A nanobody against photoactive yellow protein

Photoactive yellow protein is a small bacterial blue-light sensor. The site considered here comprised a helical stretch, a strand and the adjoining loops.

Target sequence: MEIIKFGNDNIENTLAKMKDSELDDLAFGAIQLDAAGTILQYNAAEGDITGRDPKAVIGKNFFRDVAPCTDSREFRGRFEDGVKDGNLNSMFEYVFDYEMQPTKVKVHMKTSLSGDSYWVFVKRV

Starting nanobody: QVQLVESGGGLVQAGGSLRLSCAASGFTFDDYAMAWFRRAPGKEREFVAAITGYSGNTYYTDSVKGRFTISRDHAKNTVSLQMNSLRPEDTAVYYCARIRPGSGFWRVSGVDYWGQGTRVTVSA

Predicted complex (target, then binder):
């Protein structure tokens, strides 16, 4: 598996070639959402950051159920604007603290290569 | 200058109701998650209820679910806490809180501005 760095400009191309099981090989958190925020994929690195069981969160809503702290203009607002505009690509810092120790992270959100789902990448800062 | 002014506290018998109100000024009210915290005698402040800034979703600590309702009036820049079926263990000073953008609302560390507090006493 090639080494994939957080924030790579073409990350969606590389991930489109990966099997779902290979997402757990990434050194950073990776979450795939549909347009409504439904969790489609959630990798092991994200589970390590947040303390969630990756299997238990599939199908839940990221903003309502799993990470309510992200229901803000700065996070959910950016996500929804990017979905509406068809070109989600945002990088910013945030603090995750719902049912976990507060953790400062860098977040990179990007439209998937297929255009019908959306990546949220996460690393500790 | 950010101001949060609570009102509506008082003495009530167990089983009774109170409505707390928090008048907010000095910031763009609609952009912020808002919360209520409380401090019982001899304890630290604890989360009670919150309403998110983007979707207006509501969250409650387990001990108040079904009894307390948080609401927001965007026209009046107020957040309210309707407290029903009050119990003696609800006795506390209740604080209105503005949540720092990018932070969660379950922890004191996520709050960037506090109100002065309003006292609620629930007698047996």
């Amino acid at each position: 598996m090639e080494i994939i760095k957080f924030g790579n400009d073409n990350i969606e191309n590389t991930l489109a070639k990966m099997k779902d099981s290979e997402l757990d090989d990434l050194a950073f958190g990776a979450i795939q959402l549909d347009a409504a925020g439904t969790i489609l994929q959630y990798n092991a690195a994200e589970g390590d950051i947040t303390g969630r069981d990756p299997k238990a969160v599939i199908g839940k809503n990221f903003f309502r159920d799993v990470a309510p702290c992200t229901d803000s203009r700065e996070f959910r607002g950016r996500f929804e604007d990017g979905v509406k505009d068809g070109n989600l690509n945002s990088m910013f810092e945030y603090v995750f603290d719902y049912e976990m120790q507060p953790t400062k992270v860098k977040v990179h959100m990007k439209t998937s290569l297929s255009g019908d789902s959306y990546w949220v990448f996460v690393k500790r800062v | 200058q950010v101001q949060l002014v609570e009102s509506g506290g008082g003495l009530v018998q167990a089983g009774g109701s109170l409505r707390l109100s928090c008048a907010a000024s000095g910031f763009t009210f609609d952009d912020y998650a808002m919360a209520w915290f409380r401090r019982a005698p001899g304890k630290e402040r604890e989360f009670v209820a919150a309403i998110t800034g983007y979707s207006g979703n509501t969250y409650y600590t387990d001990s108040v679910k079904g009894r307390f309702t948080i609401s927001r009036d965007h026209a009046k820049n107020t957040v309210s806490l309707q407290m029903n079926s009050l119990r003696p263990e609800d006795t506390a000073v209740y604080y209105c809180a503005r949540i720092r953008p990018g932070s969660g609302f379950w922890r004191v560390s996520g709050v960037d501005y506090w109100g002065q507090g309003t006292r609620v006493t629930v007698s047996a």

Numbering is sequential along each chain, not by an antibody scheme. The nanobody's CDR2 loop lay mainly against target D71 through E80, while CDR3 met target P68, C69 and the stretch from V95 to P102. All structures and binding effects described here were computed, not measured in a laboratory. Each round edited the template, meaning the best nanobody so far.

1. The edits were Y54W in CDR2 and G104Q in CDR3. Y54 had rested against target D71, S72, R73, R76, G77 and E80, hydrogen-bonding to the last, and the G104 backbone had bonded to target D97. The pair is expected to reduce affinity greatly. The variant could not be placed reliably on the target. Losing the tyrosine hydroxyl or adding bulk at either position may have been responsible.

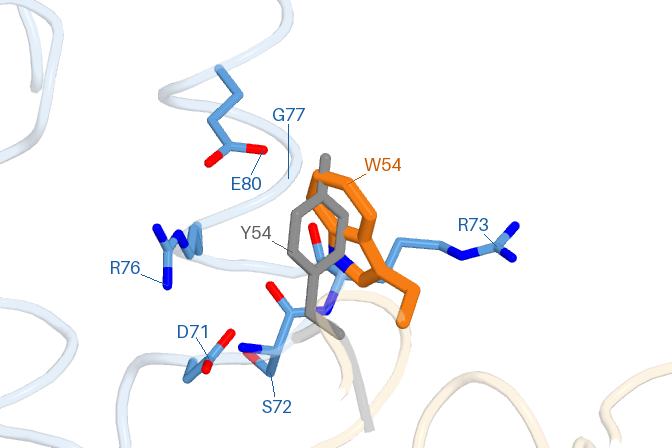
Y54W beside target D71, R73, R76 and E80, with the old side chain gray, the new one orange and target residues blue. The close-ups each come from a single predicted structure, whose polar contacts are dashed; only those that persist from model to model count as bonds in the text.

2. S103F replaced a CDR3 serine that had only grazed target C69, V95 and D97. This edit is expected to enhance affinity greatly, and the variant became the template. F103 packed against target V95, probably burying nonpolar surface that serine could not cover. Elsewhere, binder P101 reached target E74, the binder W106 backbone bonded to target D97, and binder Y59 moved its hydrogen bond from target R64 to D71. Binder Y54 and S55 each gave up a contact with that aspartate.

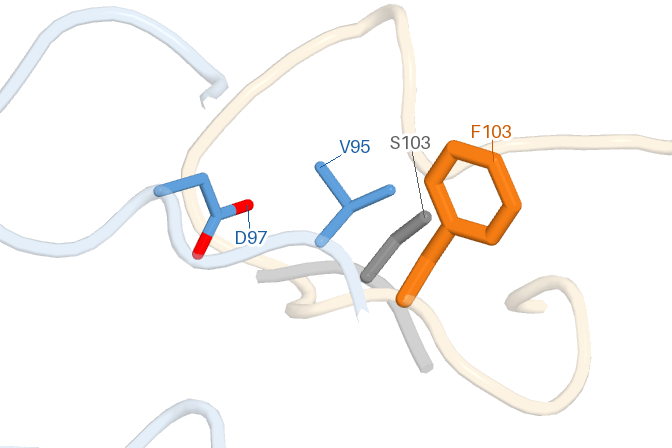
S103F with target V95 and D97.

3. S55V in CDR2 came with R107T in CDR3. S55 had hydrogen-bonded to target D71. R107 had touched target D97 and P102, bonding to the target M100 backbone and, through its own backbone, to D97. Together the edits are expected to enhance affinity, and both were kept. V55 barely reached target D71. T107 lost the M100 bond but kept the other contacts and added a hydrogen bond to target D97, while binder S109 met target P102. A short hydroxyl side chain plausibly suited the aspartate, though neither edit was tested alone.

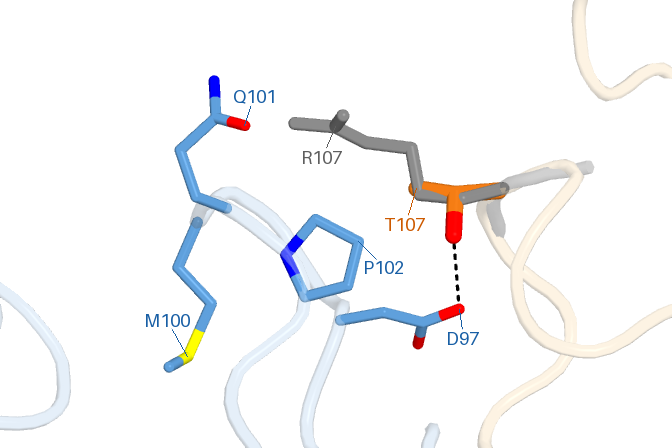
R107T with target D97, M100, Q101 and P102.

4. G104R and W106V both changed CDR3. G104 had shared a backbone hydrogen bond with target V95, and W106 had lain against target P68, C69, D97 and Y98, its backbone bonding to D97. The combination is expected to reduce affinity sharply. No dependable complex emerged. Arginine may have crowded the backbone pairing, and valine may have been too small to cover the tryptophan's patch.

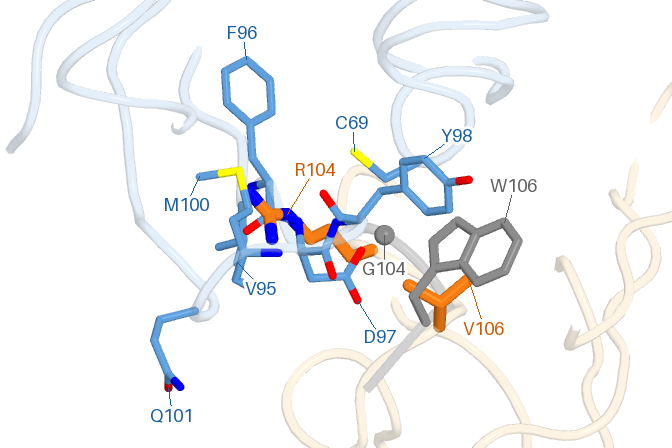
G104R and W106V laid onto the template's pose, near target C69, V95, D97 and Y98.

5. This round combined T52R in CDR2 with F105Y in CDR3. Binder T52 had touched target D71, while F105 had contacted target P68 and bonded through its backbone to target D97. A large reduction in affinity is expected. The variant's placement was uncertain, so contacts could not show which edit was at fault.

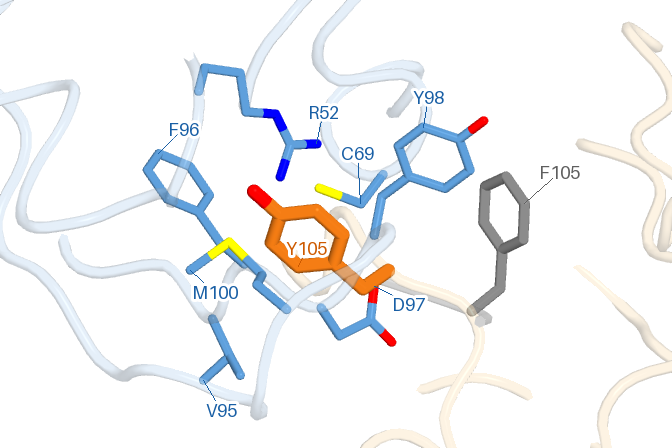
F105Y laid onto the template's pose, near target C69, V95, D97 and Y98.

6. T52Q and F103E replaced residues that had packed against target D71 and V95, respectively. These edits are expected to reduce affinity greatly. Both new residues kept those partners, and Q52 added a bond to the target D71 backbone, but binder G104 lost its backbone bond to target V95. Placing a charged carboxylate against valine was probably costly, although the glutamine may also have contributed.

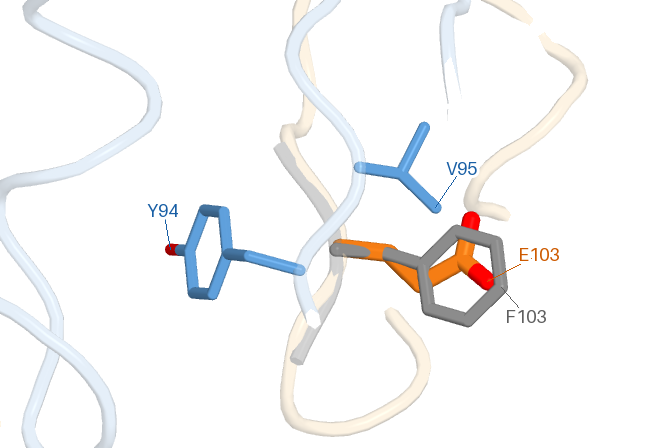
F103E with target Y94 and V95.

7. W106M alone replaced the ring system that had covered target P68, C69, D97 and Y98. It is expected to reduce affinity by a wide margin. Methionine kept the backbone bond and all the packing partners except target C69, which binder F105 picked up. The contacts changed little, but a flexible chain probably filled this patch less well than a flat aromatic ring.

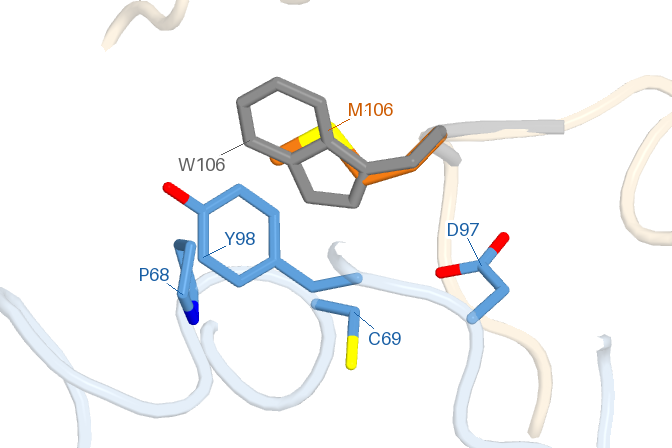
W106M with target P68, C69, D97 and Y98.

8. Y54F was paired with G104R. Y54 had lain along target S72, R73, R76 and G77 and bonded to target E80, while G104 had paired with the target V95 backbone. Affinity is expected to be greatly reduced. No trustworthy binding arrangement was found. Phenylalanine lacks the hydroxyl that can bond to glutamate, but G104R had also appeared in round 4, so the loss could not be assigned to that hydroxyl.

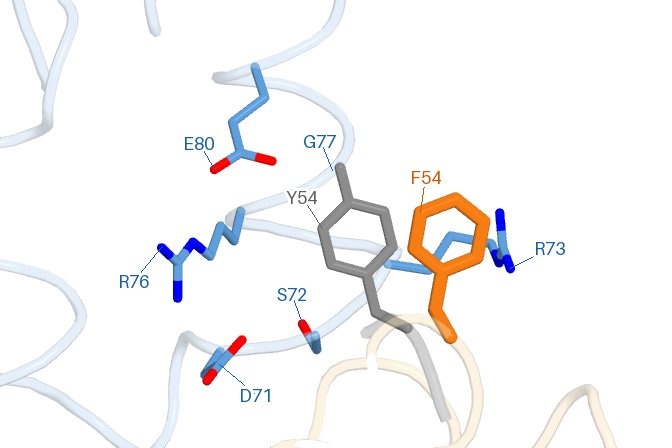
Y54F laid onto the template's pose, near target S72, R73, R76 and E80.

9. F105S put a small polar residue where phenylalanine had touched target P68 and made a backbone bond to target D97. This single edit is expected to reduce affinity severely. The nanobody no longer had a well-defined position. Since serine could in principle make the same backbone bond, the ring probably mattered, either for covering the proline or for shaping CDR3.

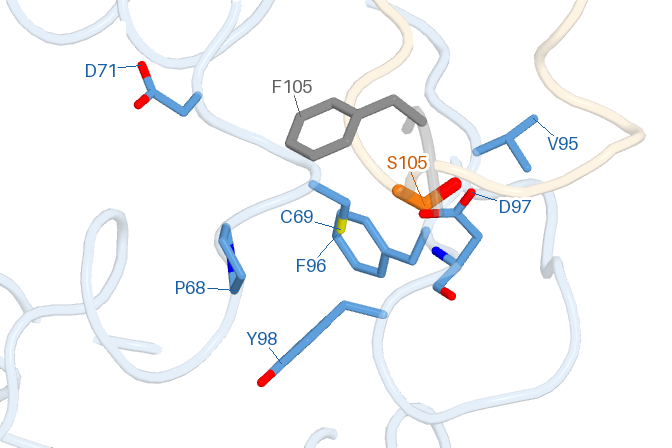
F105S laid onto the template's pose, near target P68, C69 and D97.

10. F103M and G104A changed neighbors that had both engaged target V95, one by packing and the other by a backbone bond. The two are expected to reduce affinity greatly. The predicted complex was too uncertain to interpret. Methionine may have been a poor substitute for the ring, or the loop may have needed a backbone shape that glycine adopts more easily.

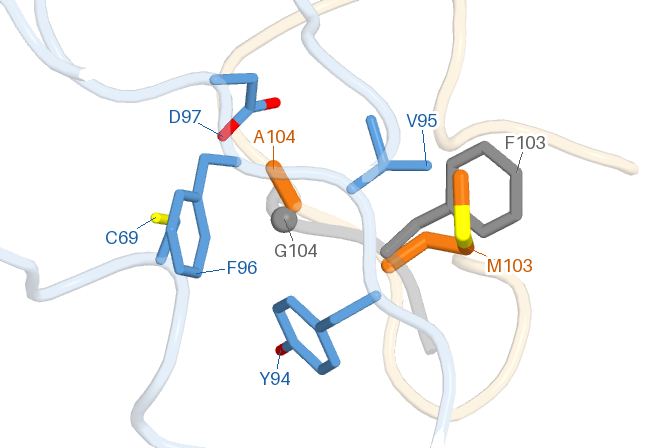
F103M and G104A laid onto the template's pose, near target Y94, V95 and D97.

11. F105Y, now alone, added a hydroxyl to the ring that had rested on target P68. It is expected to reduce affinity. Y105 bonded to the target P68 backbone and touched target C69, but the earlier proline packing and the backbone bond to target D97 were gone. Accommodating the hydroxyl probably shifted the residue. The penalty was milder than in round 5, suggesting that T52R had added harm there.

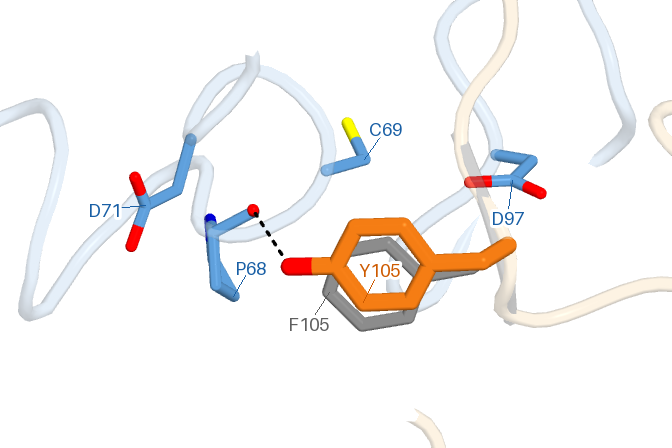
F105Y with target P68, C69, D71 and D97.

12. N57R in CDR2 accompanied G102I in CDR3. N57 had hydrogen-bonded to target D71, and binder G102 had paired with the target V95 backbone. The edits are expected to reduce affinity steeply. No reliable pose resulted. Although arginine can pair with aspartate, it may have been too long here, or branched isoleucine may have obstructed the approach to the strand.

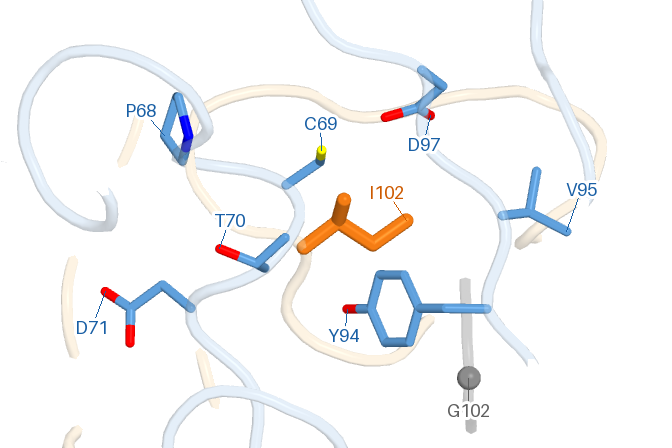
G102I laid onto the template's pose, near target C69, D71, Y94 and V95.

13. F103I was joined by T107R, which restored the starting arginine. F103 had covered target V95, and T107 had bonded twice to target D97 and touched target P102. Here, greatly reduced affinity is expected. The variant could not be positioned with confidence. The result fitted a preference for phenylalanine at 103 and threonine at 107, without separating the two.

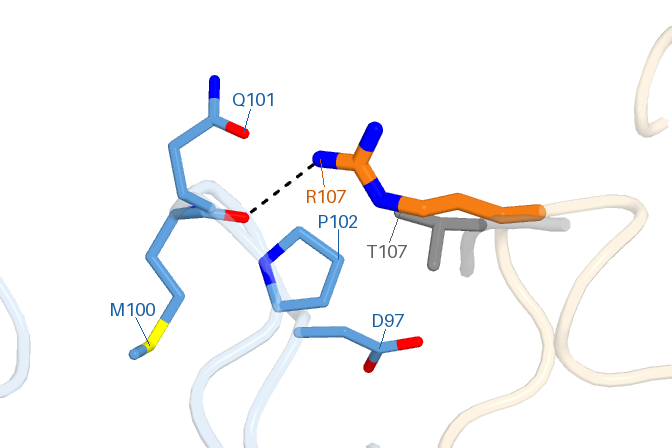
T107R with target D97, M100, Q101 and P102.

14. V55S restored the starting serine, alongside W106Y. V55 had scarcely contacted target D71, whereas W106 had spanned target P68, C69, D97 and Y98. The pair is expected to enhance affinity, and both edits entered the template. S55 regained its hydrogen bond to target D71, Y106 kept all of tryptophan's contacts, and binder F105 reached target C69. The gain could have come from the restored bond, a better-fitting ring, or both.

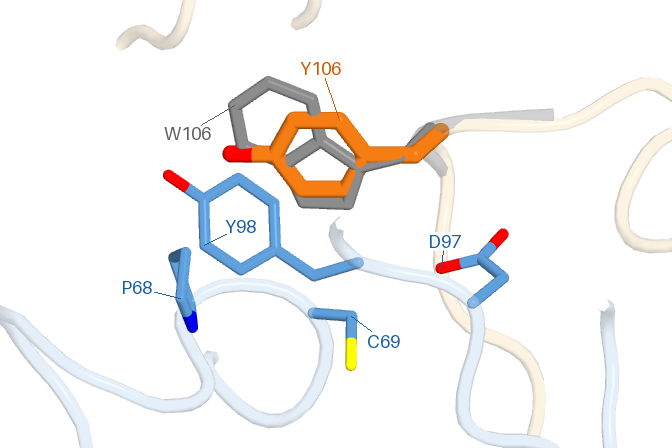
W106Y with target P68, C69, D97 and Y98.

15. T52H replaced a threonine that, in this template, had only brushed target D71. The edit is expected to reduce affinity greatly. H52 packed against target D71 and S72 and bonded to the D71 backbone, but binder F103 lost a backbone bond to target Y94. Extra bulk in CDR2 may have disturbed the seating of CDR3, outweighing the new contacts.

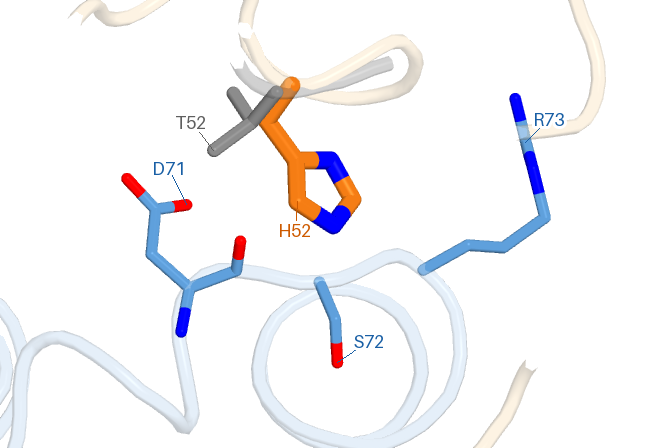
T52H with target D71, S72 and R73.

The best design was the template from round 14, which differed from the start by S103F, W106Y and R107T. Together these edits are expected to enhance affinity greatly.

Final nanobody: QVQLVESGGGLVQAGGSLRLSCAASGFTFDDYAMAWFRRAPGKEREFVAAITGYSGNTYYTDSVKGRFTISRDHAKNTVSLQMNSLRPEDTAVYYCARIRPGFGFYTVSGVDYWGQGTRVTVSA

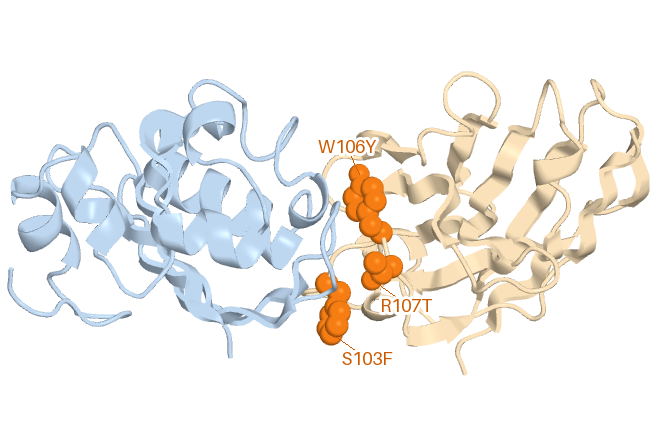
The final complex, with the target pale blue, the binder pale orange and side chains that differ from the start as orange spheres.

The predictions favored a CDR3 that ran closely along target Y94, V95 and D97, held by backbone hydrogen bonds, with glycines at binder positions 102 and 104. Three aromatic binder residues supplied packing: F103 against target V95, F105 against target P68 and C69, and tyrosine or tryptophan at 106, reaching target Y98. Threonine at 107 offered target D97 a further hydrogen bond. In CDR2, the favored design used polar S55, N57 and Y59 around target D71, with Y54 lying along the helix and bonding to target E80.

The predictions argued against removing the ring at binder position 105 or 106, adding a hydroxyl at 105, or enlarging residue 52. Variants that replaced Y54, N57, F103 or either glycine also fared poorly, although those edits were only tested in pairs.